Side-chain swaps in a minibinder against an Xre/MbcA/ParS-like antitoxin

The binder covers a mostly helical surface of an antitoxin Xre/MbcA/ParS-like toxin-binding domain-containing protein from Gammaproteobacteria. Hydrophobic side chains and small alanine and glycine residues make up much of this surface, with acidic and basic groups around them. The 94-residue starting binder meets it mainly through its third and fourth helices. All structures and binding outcomes here are computed predictions, with no affinity measurements behind them.

Target sequence: MKSEIDIEVAKKLFHKIASEWSLTAAEINALLGGTGDIDDRQLTEEDILKISTIAGIYGALQTLFVDESQWRGWVRKPNSDWNGLSALDVMISGKLEDIQKVRNYLSAWGEQHNL

Starting binder: DEEDEDEDIIIRRRFLRRLIRRLRELLRIFRHQGGRDPDDPEIRREVRRILRVFAKAYGSDDIIFFIRYAFRRRNPQEAIHILIIIFEAYADDQ

Structure prediction before any mutation:
Amino acid sequence: MKSEIDIEVAKKLFHKIASEWSLTAAEINALLGGTGDIDDRQLTEEDILKISTIAGIYGALQTLFVDESQWRGWVRKPNSDWNGLSALDVMISGKLEDIQKVRNYLSAWGEQHNL
Amino acid sequence: DEEDEDEDIIIRRRFLRRLIRRLRELLRIFRHQGGRDPDDPEIRREVRRILRVFAKAYGSDDIIFFIRYAFRRRNPQEAIHILIIIFEAYADDQ
Repeated sequence: MKSEIDIEVAKKLFHKIASEWSLTAAEINALLGGTGDIDDRQLTEEDILKISTIAGIYGALQTLFVDESQWRGWVRKPNSDWNGLSALDVMISGKLEDIQKVRNYLSAWGEQHNL
Repeated sequence: DEEDEDEDIIIRRRFLRRLIRRLRELLRIFRHQGGRDPDDPEIRREVRRILRVFAKAYGSDDIIFFIRYAFRRRNPQEAIHILIIIFEAYADDQ
């Protein structure tokens, strides 16, 4: 059973990452499946897992890229490995598996580039 | 009391900034050695110490379980970045 404090940590973390990536309100809502304002609802276990995966993406970007201009904008950068879609385009489906695809991509990318 | 609340906010912000500074110092150690051993026991021990200090101040063992989940599934550098952004989020709300 999750406590209210776990919910608050997840919400604070998500909002801070969204700010770092300059996400719009529509994009923020879409990342969690379009279920309304995160501040006005209870987070499900799936929501927590999505937020944790998104935090992993953020942490991986900070680890892989030294330059702020590279990691800050990466989620919007068109990517030929996804036929021109950005990581954000992939993630806004709101499905956990699509968010995990982006996370797994960064792990493979870092390994390929010896990082 | 409102006076006590303002003073508590200032103290908590200083506390969080000190923790963030220590976490950033750990990141410099990793970068100095070009992506050092991800399982460095001294760095993991210091991260755990920082987590305990944070948990005592905020009084929640559950926040430690959430952060430990993220930490165990990530290399230490990723975990430290996640902790920094969490502590920054708390500092912004305080």

Each design is built from and compared with the reference, the best design up to that point. Swapped residues always belong to the binder.

1. D62->R replaces a loop aspartate that hydrogen-bonds to target S3 and lies near the like-charged target D6. Predicted affinity rises, and this design becomes the reference. The arginine packs on target I5 and V9 and forms a salt bridge with E8, so the charge reversal probably turns repulsion into attraction.

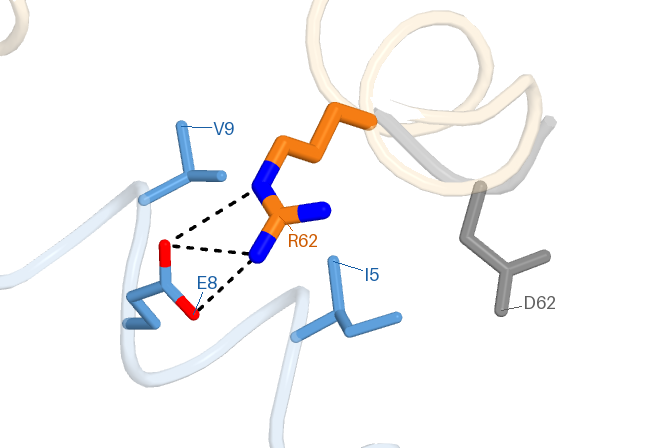
D62->R near target I5, E8 and V9, with the old binder laid onto the new pose, the old side chain gray, the new one orange and target residues blue. Here and below, any dashes link polar atoms that lie close in one sampled model; the text goes by what most predictions agree on, which may be fewer bonds.

2. H81->I changes a helix 4 residue that rests on target Q62. Predicted affinity falls, and the swap is set aside. Isoleucine keeps that contact and adds target Y58, while binder R73 comes near the like-charged target R103. That repulsion may outweigh the added packing.

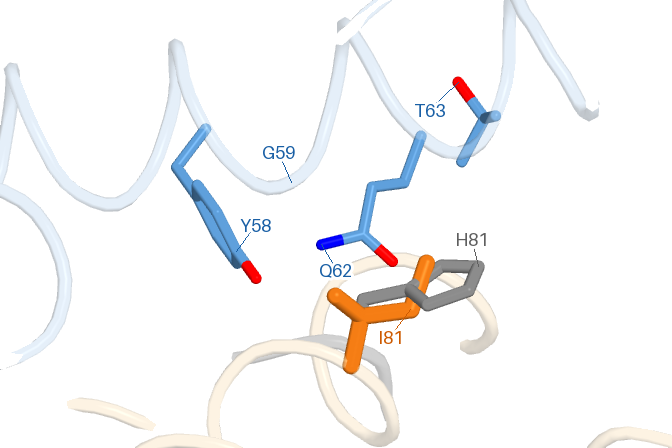
H81->I with target Y58, G59, Q62 and T63.

3. R62->Y and I82->R replace the arginine paired with target E8 and a helix 4 isoleucine lying against target A55. Predicted affinity falls sharply. The model cannot place this binder reliably. Losing a salt bridge or forcing a charge against alanine could each be responsible.

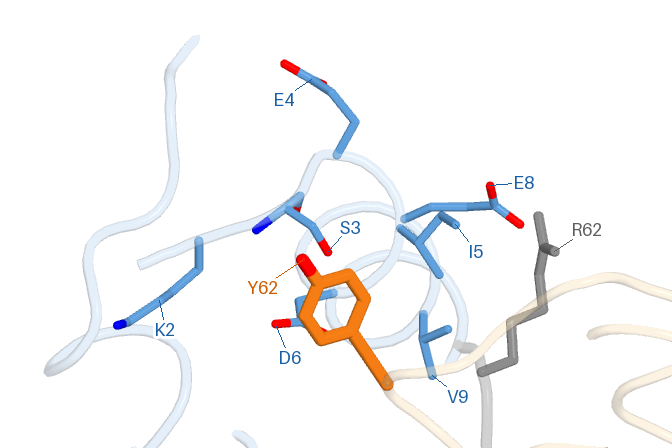
R62->Y laid onto the earlier pose, beside target residues K2 through V9.

4. F65->Y alters a helix 3 ring that contacts target D6, V9 and A10, and D92->L removes the salt-bridge partner of target K16. The result is a steep fall in predicted affinity. The tyrosine makes no lasting contact and the leucine only grazes K16, so either lost interaction could contribute.

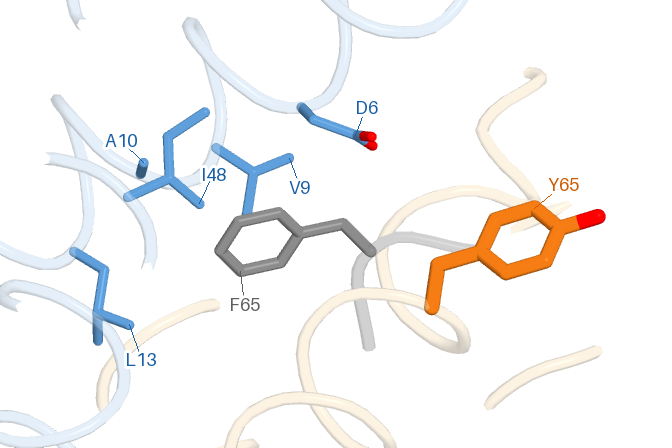
F65->Y with target D6, V9, A10, L13 and I48.

5. R68->Q neutralizes a helix 3 arginine near the positively charged target K2. Predicted affinity falls. The glutamine has no persistent partner on the target. Removing a like-charge pair would be expected to help, so the contacts leave this result unexplained.

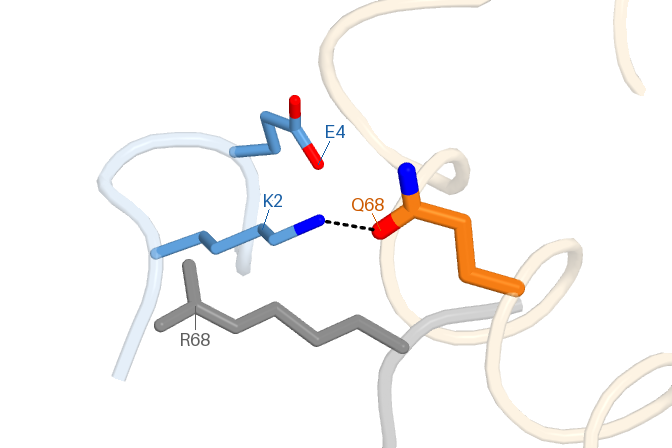
R68->Q near target K2 and E4, with the old binder laid onto the new pose.

6. Y69->G removes a helix 3 tyrosine that hydrogen-bonds to target E45 and S52 and packs on I48, L49 and S52, while H81->I again replaces the histidine on target Q62. Predicted affinity rises, and both swaps enter the reference. The glycine holds no contact, and the isoleucine lies across target Y58, G59 and Q62. Binder F65 now reaches target I48, and binder F66 reaches A10. Since H81->I alone was unfavorable, Y69->G makes the difference in this pairing, perhaps by letting the neighboring rings settle onto the target.

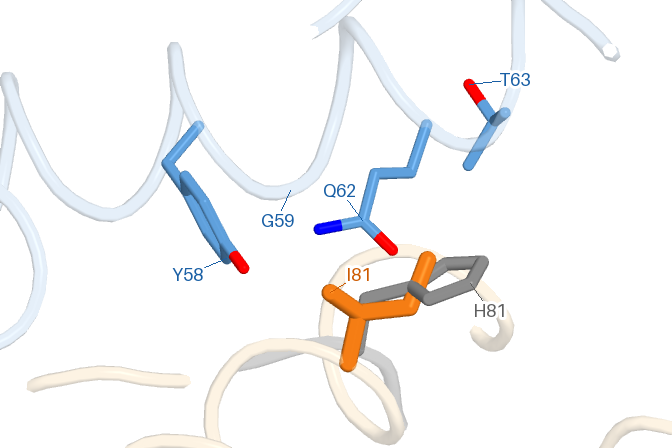
H81->I among target Y58, G59, Q62 and T63.

7. R17->E in helix 1 and P41->R in helix 2 change residues with no sustained target contact. Predicted affinity drops steeply. Neither replacement engages the target, so the contacts offer no explanation, although an effect on the binder's own fold is possible.

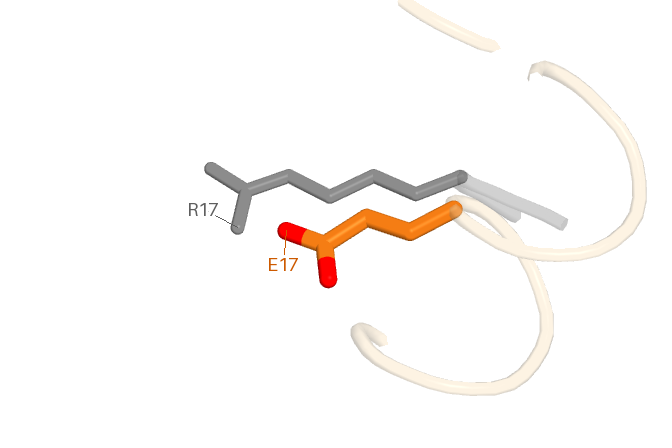
R17->E, with no target residue close enough to draw.

8. R62->E reverses a charge now paired with target D6, and F66->R replaces a helix 3 ring packed on target V9, A10, L13, I48 and S52. A large fall in predicted affinity follows. The glutamate touches only target I5, while the new arginine pairs with D6 and sits near the like-charged K2. Lost hydrophobic packing and the return of an acid to position 62 are both plausible costs.

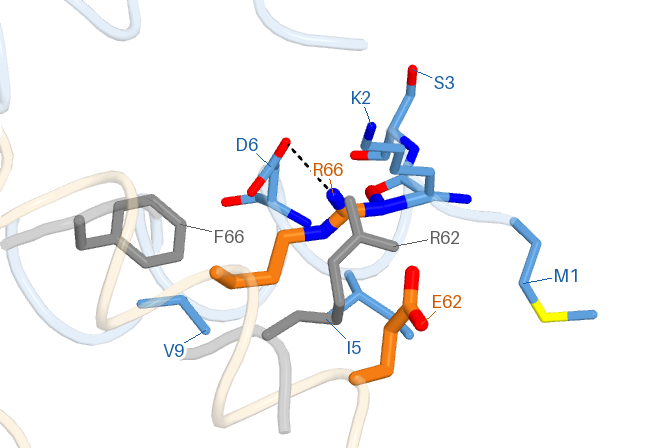
F66->R and R62->E near target K2, I5, D6 and V9, with the old binder laid onto the new pose.

9. F71->S in helix 3 and D93->V near the C terminus replace residues that have no steady partner on the target in the reference. Predicted affinity is essentially unchanged, and the reference stands. The pose shifts, with the serine brushing target R103 and the valine packing on E8, V9 and K12. Binder I63 and F66 lose target V9, so gains and losses may cancel.

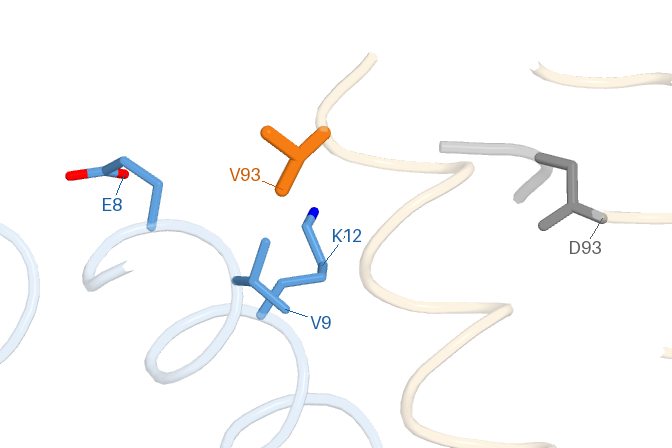
D93->V near target E8, V9 and K12, with the old binder laid onto the new pose.

10. A89->V enlarges a helix 4 residue that sits against target K12 and K16. Predicted affinity falls sharply. Valine adds target L13, but binder I63 and F66 lose target V9, and F66 also loses I48. The branched side chain probably crowds a close approach between helices and disturbs the packing of helix 3.

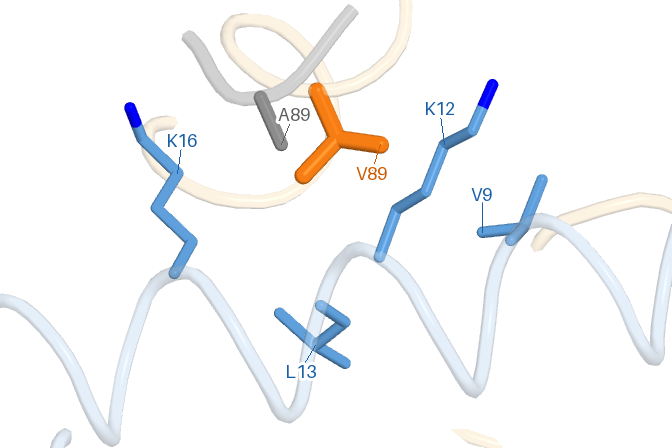
A89->V with target V9, K12, L13 and K16.

11. R62->F replaces the arginine that forms a salt bridge with target D6. Predicted affinity is much lower. The ring spreads over target M1, D6, V9, A10, L13 and I48, while binder F66 loses V9 and A10 and binder F65 loses I48. It appears to compete for a patch that is already occupied, and it gives up the charge pair as well.

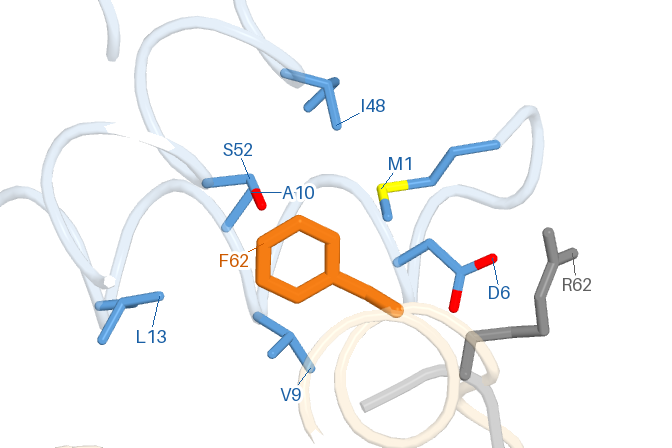
R62->F with target M1, D6, V9, A10, L13, I48 and S52.

12. F65->V shrinks the ring lying on target I48 and S52, and Q77->Y changes a helix 4 residue touching target T63. The pair brings a large fall in predicted affinity. Tyrosine keeps T63, but valine has no stable contact. Lost packing at position 65 is a likely cause, though the two swaps are not separated.

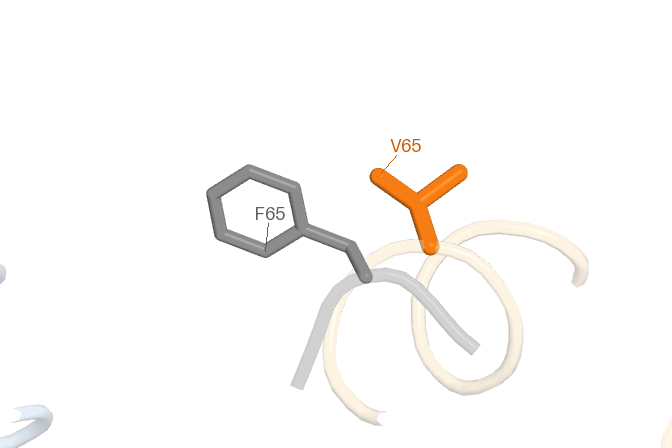
F65->V, with the old binder laid onto the new pose and no target residue close enough to draw.

13. I82->F puts an aromatic ring in place of the isoleucine on target A55. Predicted affinity falls steeply. No dependable pose emerges, which suggests that the space over this alanine cannot take a ring.

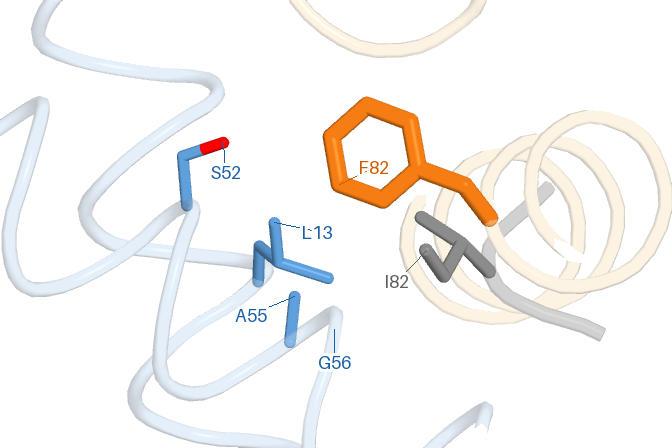
I82->F with target L13, S52, A55 and G56.

14. I82->Y offers a ring with a hydroxyl group at the same contact with target A55. Here too, predicted affinity falls sharply. The binder's placement is again uncertain. Arginine, phenylalanine and tyrosine are all larger than isoleucine, so crowding fits every variant at this position.

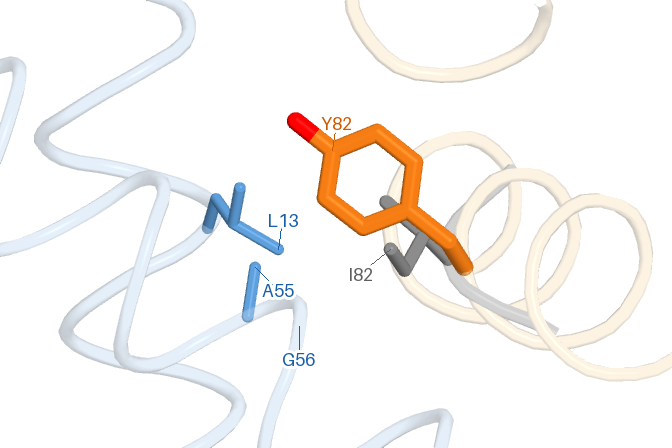
I82->Y laid onto the earlier pose, near target L13, A55 and G56.

15. I85->L reshapes a helix 4 side chain packed on target K16, I17 and Y58. Predicted affinity holds about level, and the reference is kept. Leucine retains those partners and adds target L13, while binder E88 forms a salt bridge with K16. The site seems to accept either aliphatic shape.

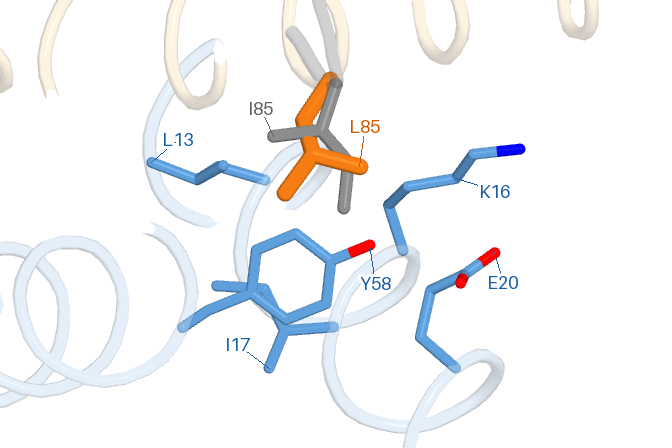
I85->L with target L13, K16, I17, E20 and Y58.

16. E78->F replaces a helix 4 glutamate that lies on target G56 and G59 and pairs with R103, and A89->N replaces the alanine against target K12 and K16. Predicted affinity falls a long way. The complex cannot be modelled with confidence. Both swaps add bulk at close contacts and one removes a salt bridge, so neither can be singled out.

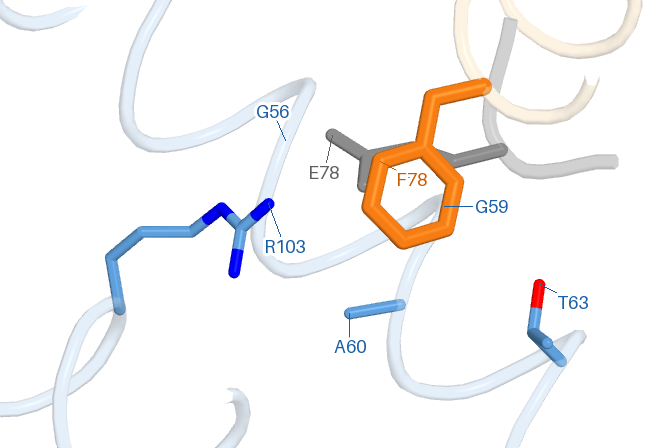
E78->F with target G56, G59, A60, T63 and R103.

17. I50->A trims a helix 2 residue that has no regular contact with the target. Predicted affinity rises, making this design the reference. The alanine also stays off the interface, but binder R36 now packs on target L115. Repacking within the binder may bring that loop closer, though the link is uncertain.

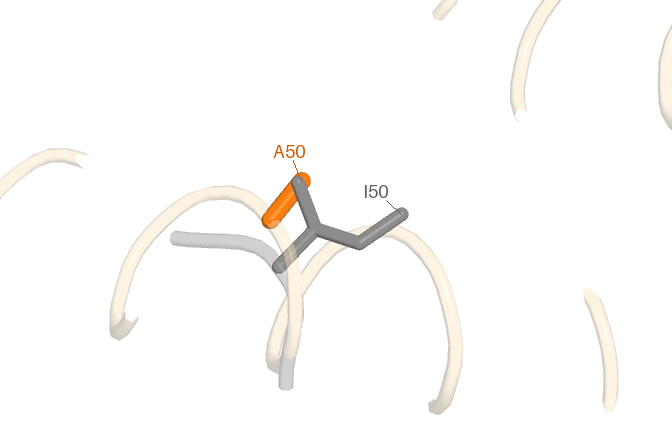
I50->A, with no target residue close enough to draw.

18. E78->G removes the side chain that covers target G56 and G59 and forms the salt bridge with R103. Predicted affinity falls, and the swap is not kept. Glycine only skims target G59 and T63, and the pose shifts, with binder R36 leaving target L115 and binder I63 leaving V9. The glutamate probably helps to fix the binder's position.

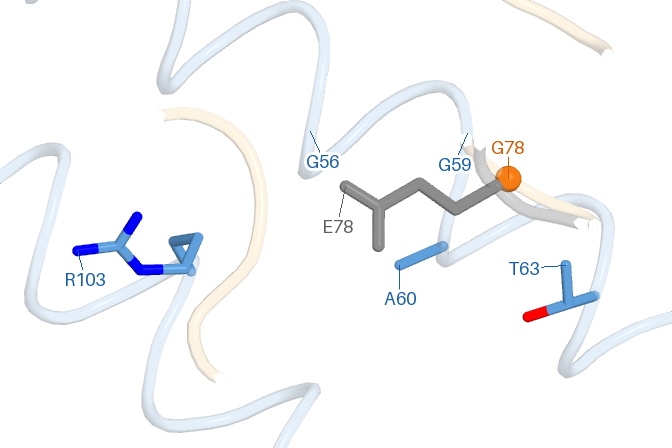
E78->G with target G56, G59, A60, T63 and R103.

Design 17 is the best overall, carrying I50->A, D62->R, Y69->G and H81->I. Its predicted affinity is far above that of the starting binder, and its interface is modelled with confidence.

Final binder: DEEDEDEDIIIRRRFLRRLIRRLRELLRIFRHQGGRDPDDPEIRREVRRALRVFAKAYGSDRIIFFIRGAFRRRNPQEAIIILIIIFEAYADDQ

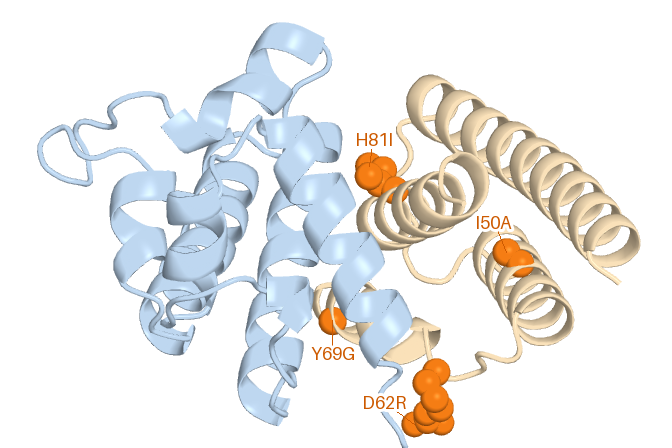
The final complex, with the target pale blue, the binder pale orange and side chains that differ from the start shown as orange spheres.

The predictions favor a binder that covers target V9, A10, L13, I48 and S52 with phenylalanines at positions 65 and 66, although both were only replaced alongside other swaps. Along helix 4 they favor a close fit, with isoleucine at 82 over target A55, alanine at 89 against target K12 and K16, and isoleucine or leucine at 85 beside target I17 and Y58. Isoleucine at 81 is favored only together with glycine at 69, and alanine at 50 appears to help indirectly.

Around this core, the predictions favor complementary charges: arginine at 62 near target D6 and E8, glutamate at 78 against target R103 and, less certainly, aspartate at 92 against target K16. They argue against larger side chains at 82 or 89, an aromatic ring or an acid at 62, and glutamine in place of binder R68. Extra contacts alone are a poor guide on this surface, since a side chain that touches more of the target can displace neighbors that already fit.